Side-chain replacements in a nanobody against a ferredoxin-type protein

The target was a 2Fe-2S ferredoxin-type domain-containing protein from Acidobacteriota, possibly just one domain of it. Its site combined strands and neighbouring loops, with charged, polar and nonpolar side chains.

Target sequence: MAAPTTLFRPFTRLVKITILGKEFEVPENNPLLRCFQYLAPEAISYGRFCWNGECQSCRISFDLGDESASRAAISCKLMVQDGMRINGLTSEIRYGLRTLDLPKADE

Starting nanobody, the first parent sequence: EVQLVESGGGLVQAGGSLGLSCSASGLTISDYEMGWYRQAPGKQREFVARIYSYGGKSYADTVKGRFTISRDNAKNTVYLQMNSLKPEDTAVYYCSSFNPFGDSYWGQGTLVTVSS

Structure prediction before any mutation:
Amino acid sequence: MAAPTTLFRPFTRLVKITILGKEFEVPENNPLLRCFQYLAPEAISYGRFCWNGECQSCRISFDLGDESASRAAISCKLMVQDGMRINGLTSEIRYGLRTLDLPKADE
Amino acid sequence: EVQLVESGGGLVQAGGSLGLSCSASGLTISDYEMGWYRQAPGKQREFVARIYSYGGKSYADTVKGRFTISRDNAKNTVYLQMNSLKPEDTAVYYCSSFNPFGDSYWGQGTLVTVSS
């Protein structure tokens, strides 16, 4: 069952992010894990995520452009920014996003 | 034990080309973000290029169009092809690995000197 829309922080528009090189539009003003939930509501809602920063299952790596250093973050605590590029995912997040047909690592 | 070993550095004339290699052991490079950084004497280490586990690449503005990062996953080796070299490219070049779920690793570096 998809999470109720009342779980999202208020938003009036979508911002653009990339996940492993693929573009998506997600709600502004929300943590990144909530944005993953927006994209894959059932899989993320039923995933084993603590949503409070304790379990580290929602870890990702990201940057904000070519000159931006890559950083690790826990997506349940990282507020989304327009132009955010998600370049690495935990197994838990990758499985939760499996319906998005994300590219595999170069084979 | 993880080990990154750079090779291919040397002396080259301005306008010339040079290829660097980074052989990895103790990790599988296709699972990591691999990168090249450089440090000139008296300066901070600066980003040059990176290749993400999914295959995407990024470059510092100062090297775009001149440098190319690539990898050969079967040989567990990352490459940096440097063309149109300038004296400003003189530095020790370091290979790096970044793992969001673990430690980052650095090689010991290979010196590139570009003479005018």
């Amino acid at each position: 069952m998809a999470a109720p829309t009342t779980l999202f922080r208020p938003f009036t528009r979508l911002v653009k992010i990339t996940i492993l090189g693929k573009e998506f539009e997600v709600p502004e003003n929300n943590p990144l894990l909530r944005c993953f939930q927006y994209l894959a509501p059932e899989a993320i809602s039923y995933g084993r995520f603590c949503w409070n920063g304790e379990c580290q299952s929602c870890r990702i790596s990201f940057d904000l452009g070519d000159e931006s250093a890559s950083r690790a973050a826990i997506s349940c605590k990282l507020m989304v920014q327009d132009g955010m590029r998600i370049n690495g995912l935990t197994s838990e997040i990758r499985y939760g996003l499996r319906t998005l047909d994300l590219p595999k690592a170069d084979e | 034990e993880v080990q990154l070993v750079e090779s291919g550095g040397g002396l080259v004339q301005a306008g010339g080309s040079l290829g660097l290699s980074c052989s990895a052991s103790g990790l599988t490079i296709s699972d990591y973000e691999m990168g090249w950084y450089r440090q000139a004497p008296g300066k901070q280490r600066e980003f040059v290029a990176r290749i993400y586990s999914y295959g995407g690449k990024s470059y510092a503005d100062t090297v775009k169009g001149r440098f190319t990062i690539s990898r050969d996953n079967a040989k567990n080796t990352v490459y940096l092809q440097m063309n149109s070299l300038k004296p400003e490219d003189t530095a020790v070049y370091y290979c790096s690995s970044f793992n969001p779920f673990g430690d980052s690793y650095w090689g010991q570096g290979t010196l590139v000197t570009v003479s005018s």

All structures and binding effects described here were predicted by computer, and none was measured in a laboratory. Residues are numbered sequentially along each chain, not by an antibody scheme. Every replacement was made in the binder, and each step was compared with the parent sequence, the best design up to then.

The first step was Arg50Trp/Phe101Val. In CDR2, Arg50 had hydrogen-bonded to the backbone of target Asp66 and Ser68, while Phe101 in CDR3 lay against target Arg59, Leu89 and Thr90. The pair appeared highly detrimental to predicted binding. No reliable binding arrangement emerged, so the damage could not be traced to either replacement.

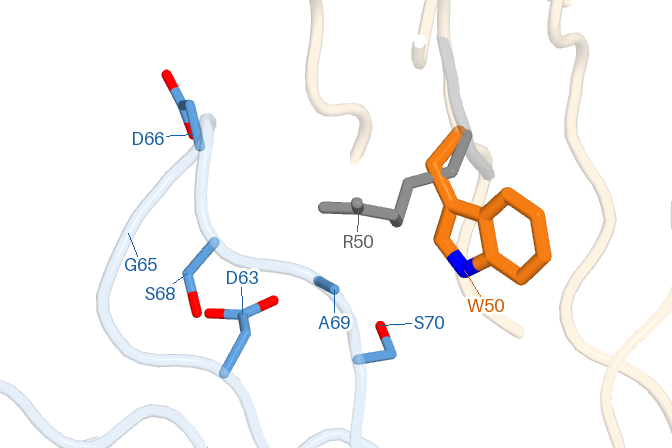
Arg50Trp laid onto the parent's pose near target Asp66 and Ser68, with the old side chain gray, the new one orange and target residues blue. In every panel, a dashed line is a polar contact in that particular model; the text follows the consensus of the predictions, so the two can differ.

Next came Ser30Arg/Phe98Leu. Ser30 in CDR1 had no lasting contact, and Phe98 in CDR3 rested on target Ser70, Arg71 and Ala72. The variant was predicted to bind more strongly and became the parent sequence. Arg30 reached target Ala105, Leu98 met target Ala69, and several other contacts shifted, so neither replacement could be credited alone.

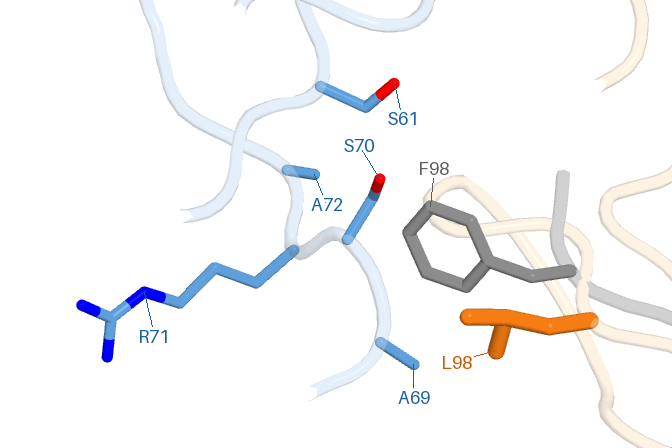
Phe98Leu beside target Ala69, Ser70, Arg71 and Ala72.

Phe101Tyr added a hydroxyl to a ring that now touched target Arg59, Ile60, Ser61 and Ala72. Predicted binding improved, and the replacement was kept. Tyr101 lay against target Thr90, while binder Arg50 gained a salt bridge to target Asp63 and a hydrogen bond to the Gly65 backbone. The benefit may have come from this wider resettling, since the hydroxyl showed no hydrogen bond of its own.

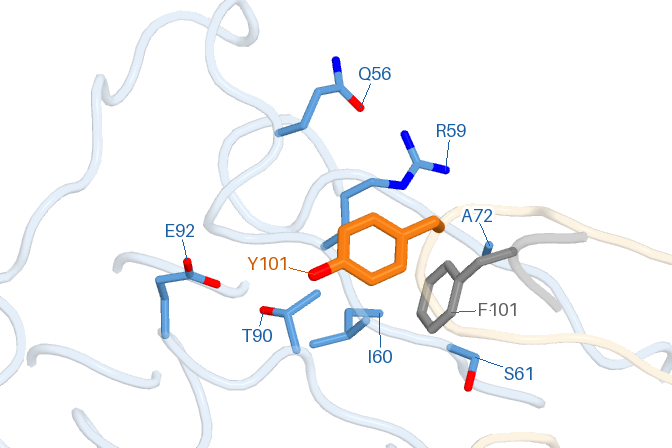
Phe101Tyr among target Arg59, Ile60, Ser61, Ala72 and Thr90.

Arg50Lys/Tyr54Glu altered that arginine, with its salt bridge and backbone bonds, and a CDR2 ring that rested on target Leu20, Gly21 and Asn87. The variant's modelled grip was far looser, and no dependable pose was found. Lysine keeps the charge but lacks arginine's broad array of hydrogen-bond donors, and glutamate is a poor partner for leucine. Either could have mattered.

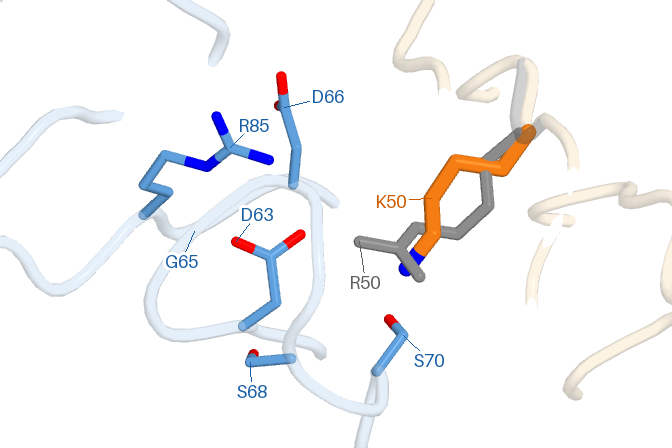
Arg50Lys laid onto the parent's pose near target Asp63, Gly65, Asp66 and Ser68.

Arg50Asp/Tyr52His reversed the charge facing target Asp63 and replaced a CDR2 tyrosine that hydrogen-bonded to target Asp63 and Arg85 and touched Asn87. Under this pair, the computed interface became far weaker. The complex could not be modelled with confidence, though repulsion between the new aspartate and target Asp63 was a plausible cause.

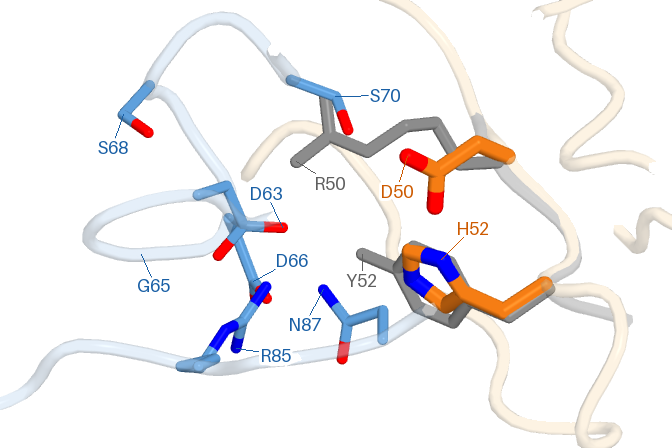
Arg50Asp/Tyr52His laid onto the parent's pose near target Asp63, Arg85 and Asn87.

Lys57Thr changed a CDR2 residue with no persistent target contact. Predicted binding was essentially unaffected, and the parent sequence stayed. Threonine found no partner either, which suggested that this side chain mattered little.

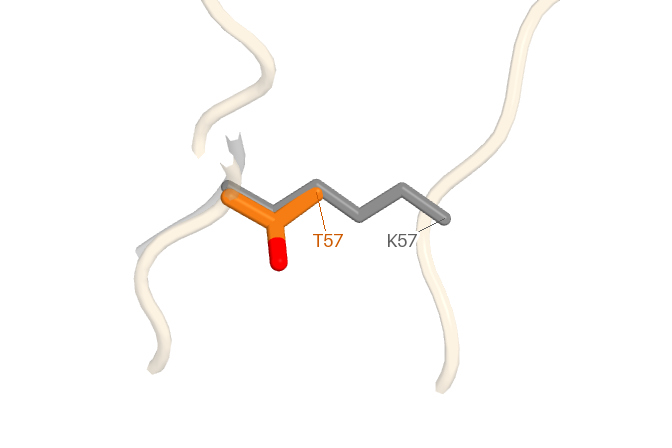
Lys57Thr, with no target residue near enough to draw.

Leu98Phe/Pro100Val restored the original ring at 98, where leucine now touched target Ser70 and Arg71. It also replaced a CDR3 proline that lay against target Ile60, Gly88 and Leu89 and hydrogen-bonded through its backbone to Arg59. The pair appeared beneficial to predicted binding and was carried forward. Phe98 extended to target Ala72, Val100 kept proline's contacts, and both Val100 and Tyr101 now leaned on target Arg59. Fuller packing probably helped, but the two contributions were not separated.

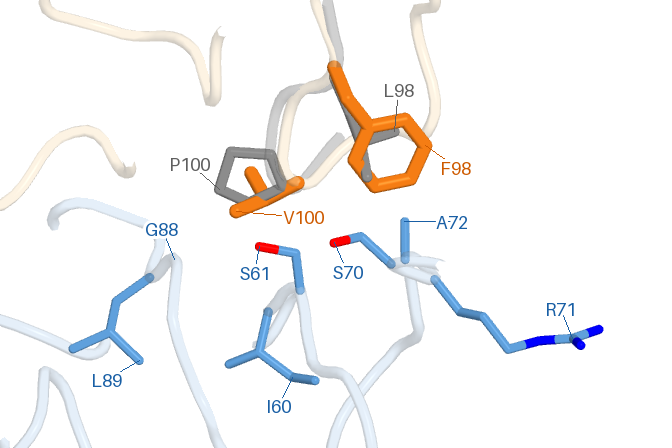
Leu98Phe/Pro100Val beside target Ile60, Ser70, Arg71, Ala72, Gly88 and Leu89.

Tyr52Leu replaced the ring that hydrogen-bonded to target Asp63 and Arg85 and touched Asn87. The variant was expected to bind far more weakly than the parent sequence. Leucine still met Asn87 but made no hydrogen bonds, and binder Tyr54 lost its own contact with Asn87. A purely aliphatic side chain seemed ill suited to this polar patch.

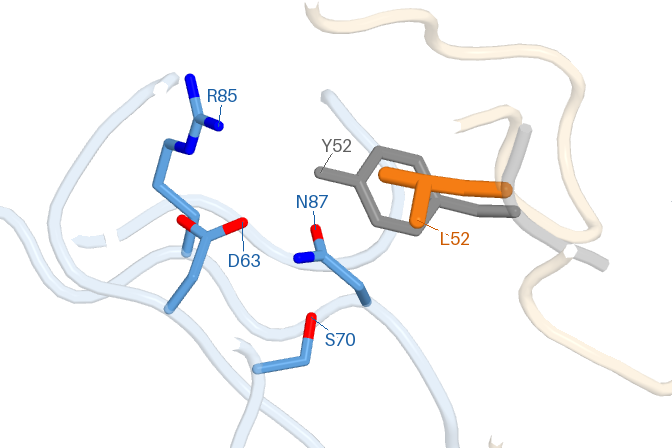
Tyr52Leu near target Asp63, Arg85 and Asn87.

Glu33Ile changed a CDR1 residue that hydrogen-bonded to target Ser70. Computed binding worsened. Isoleucine only grazed target Ser61 and Ser70, and binder Arg50 lost its bond to the target Gly65 backbone. The serine hydroxyls probably favored a polar partner.

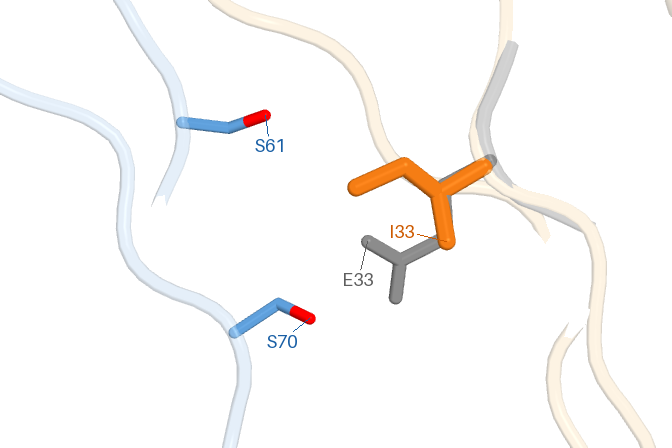
Glu33Ile near target Ser61 and Ser70.

Arg50Gly/Phe98Thr removed the arginine bound to target Asp63 and the adjoining loop, along with the ring on target Ser70, Arg71 and Ala72. The predicted grip was far looser than before. Neither new residue held a contact, and binder Tyr52 and Ser58 lost hydrogen bonds to target Arg85 and Asp66, respectively. New contacts elsewhere apparently could not compensate.

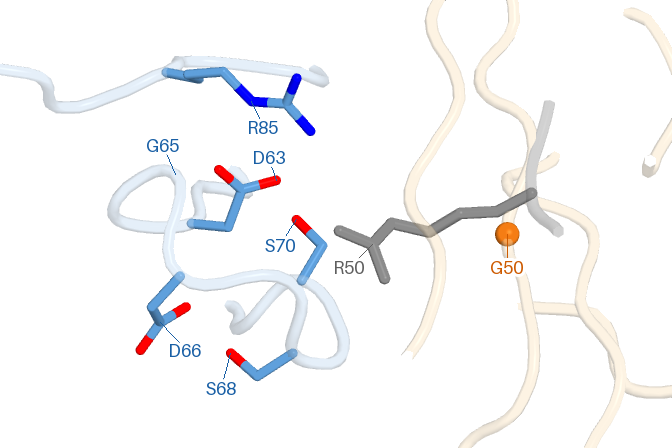
Arg50Gly near target Asp63, Gly65, Asp66 and Ser68.

Phe98Gly/Gly102Leu took the same ring away from target Ser70, Arg71 and Ala72, and enlarged a CDR3 glycine that just brushed Ala72. The modelled interface became much weaker. Leu102 settled against Ala72, but Gly98 had no stable partner, and binder Arg50 and Tyr52 each lost hydrogen bonding. Leucine may have been a poor stand-in for the ring, or the relocated glycine may have disturbed the loop.

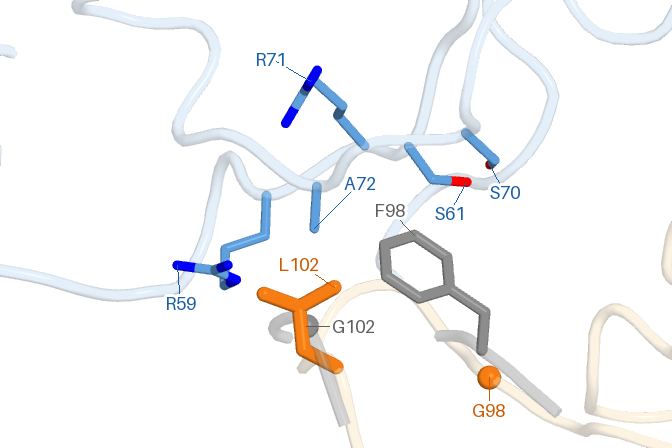
Phe98Gly/Gly102Leu near target Ser70, Arg71 and Ala72.

Asp103Glu lengthened a CDR3 side chain that had no regular target partner. Predicted binding was about the same, and the replacement was not kept. Glutamate preserved the charge and likewise engaged nothing.

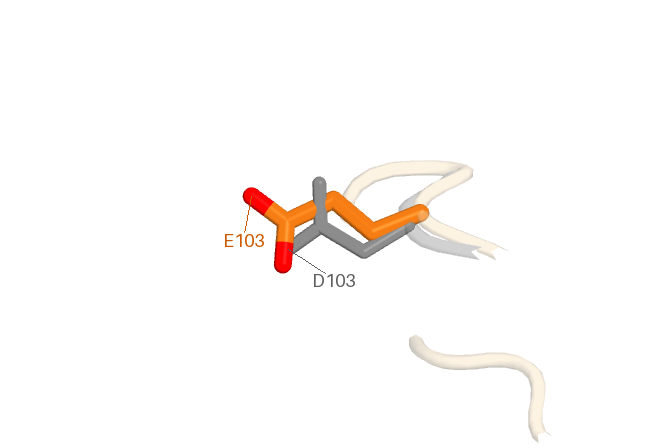
Asp103Glu, with no target residue within drawing range.

Tyr52His, this time alone, replaced the tyrosine bonded to target Asp63 and Arg85. It appeared inconsequential for predicted binding, and the parent sequence remained. Histidine gave up those bonds but both touched and hydrogen-bonded to target Asn87. Since leucine had fared so poorly, the position seemed to need a polar ring more than a particular partner. This also pointed to Arg50Asp as the likelier cause of the loss under Arg50Asp/Tyr52His, although the parent had changed since.

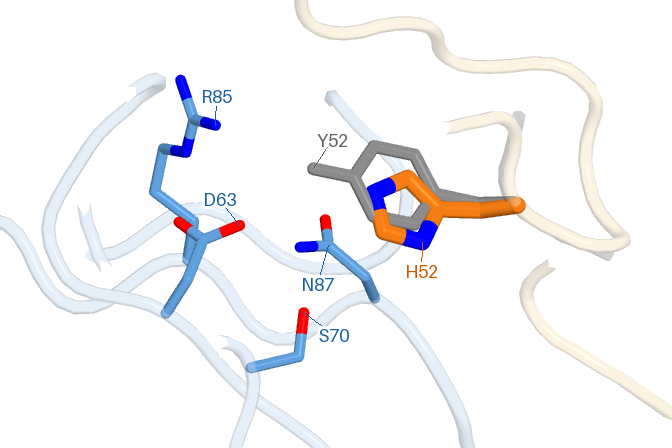
Tyr52His near target Asp63, Arg85 and Asn87.

Gly55Ile/Tyr101Phe enlarged a CDR2 glycine that skimmed target Asp106 and removed the hydroxyl from the ring lying on target Arg59. The variant was predicted to bind more weakly. Both new residues kept those contacts, and binder Tyr54 gained a hydrogen bond to target Asn87, so the contacts did not explain the decline. It agreed with the earlier preference for Tyr101, though Ile55 might also have strained its loop.

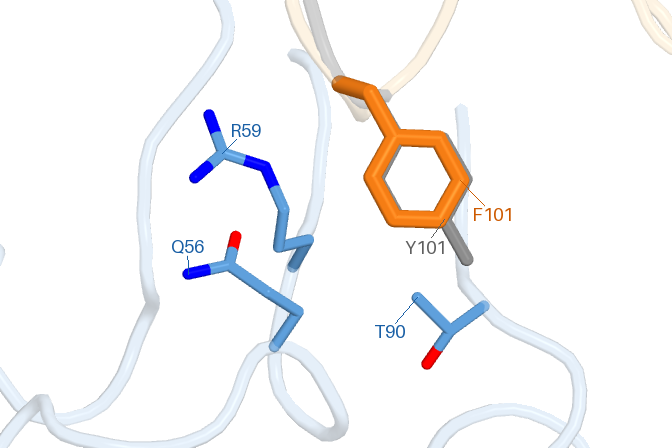
Tyr101Phe near target Gln56, Arg59 and Thr90.

Tyr54Phe removed the hydroxyl from a ring touching target Leu20, Gly21, Asn87 and Pro103. Computed binding held, and the parent sequence was retained. Phenylalanine kept all these contacts except Pro103, suggesting that the ring did most of the work.

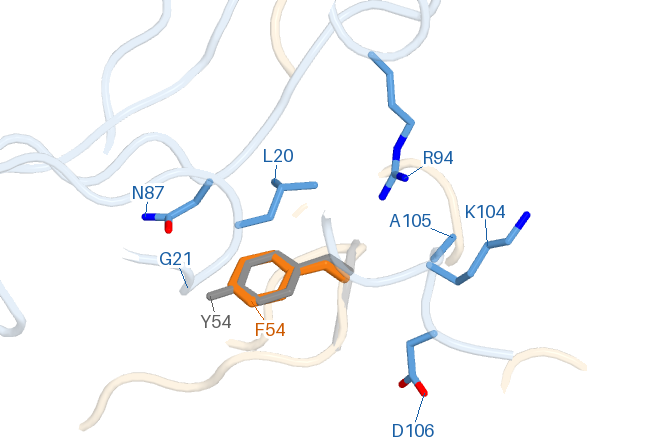
Tyr54Phe beside target Leu20, Gly21 and Asn87.

Ser53Ala changed a CDR2 residue whose backbone hydrogen-bonded to that of target Asp106. The modelled grip was no tighter or looser, and serine stayed. Alanine made only a glancing contact with Asp106, so that bond seemed dispensable.

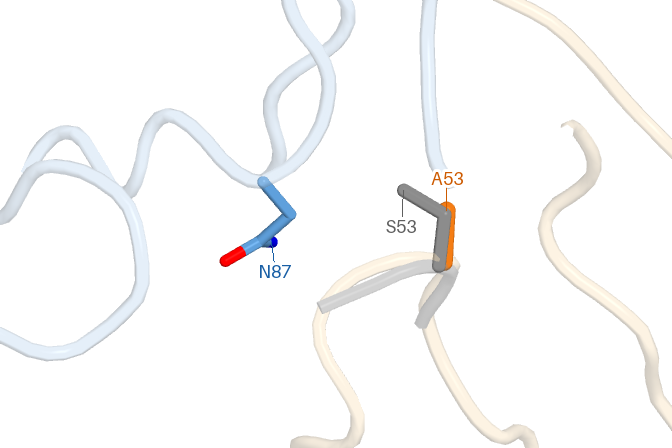
Ser53Ala near target Asn87.

The best design overall came from the Leu98Phe/Pro100Val step. It differed from the start by Ser30Arg/Pro100Val/Phe101Tyr and was predicted to bind far better, with a confidently modelled interface.

Final sequence: EVQLVESGGGLVQAGGSLGLSCSASGLTIRDYEMGWYRQAPGKQREFVARIYSYGGKSYADTVKGRFTISRDNAKNTVYLQMNSLKPEDTAVYYCSSFNVYGDSYWGQGTLVTVSS

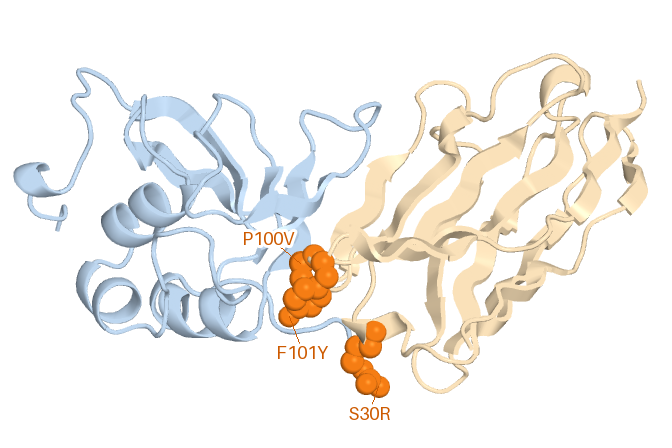
The final complex, with the target pale blue, the binder pale orange and the side chains that differ from the start as orange spheres.

The predictions favored a polar CDR2 core. Binder Arg50 engaged target Asp63 and the backbone of Gly65, Asp66 and Ser68, and every variant lacking it fared far worse, though each carried a second replacement. Position 52 wanted a hydrogen-bonding ring, tyrosine or histidine, and position 33 favored glutamate over isoleucine opposite target Ser70. Binder Ser58 and Lys64 also held target Asp66, and binder Arg71 paired with target Asp106, but these were never varied.

Around this core, the predictions favored packing: an aromatic ring at binder position 54 on target Leu20 and Gly21, a bulky hydrophobe at 98 along target Ser70 to Ala72, valine at 100 against target Ile60 and Leu89, and tyrosine at 101 by target Arg59. Binder positions 53, 57 and 103 tolerated the replacements tried, and Arg30 had no lasting contact in the final model. The changes to avoid, by these predictions, were losing Arg50, putting aliphatic side chains at 33 or 52, and probably shrinking 98 to threonine or glycine.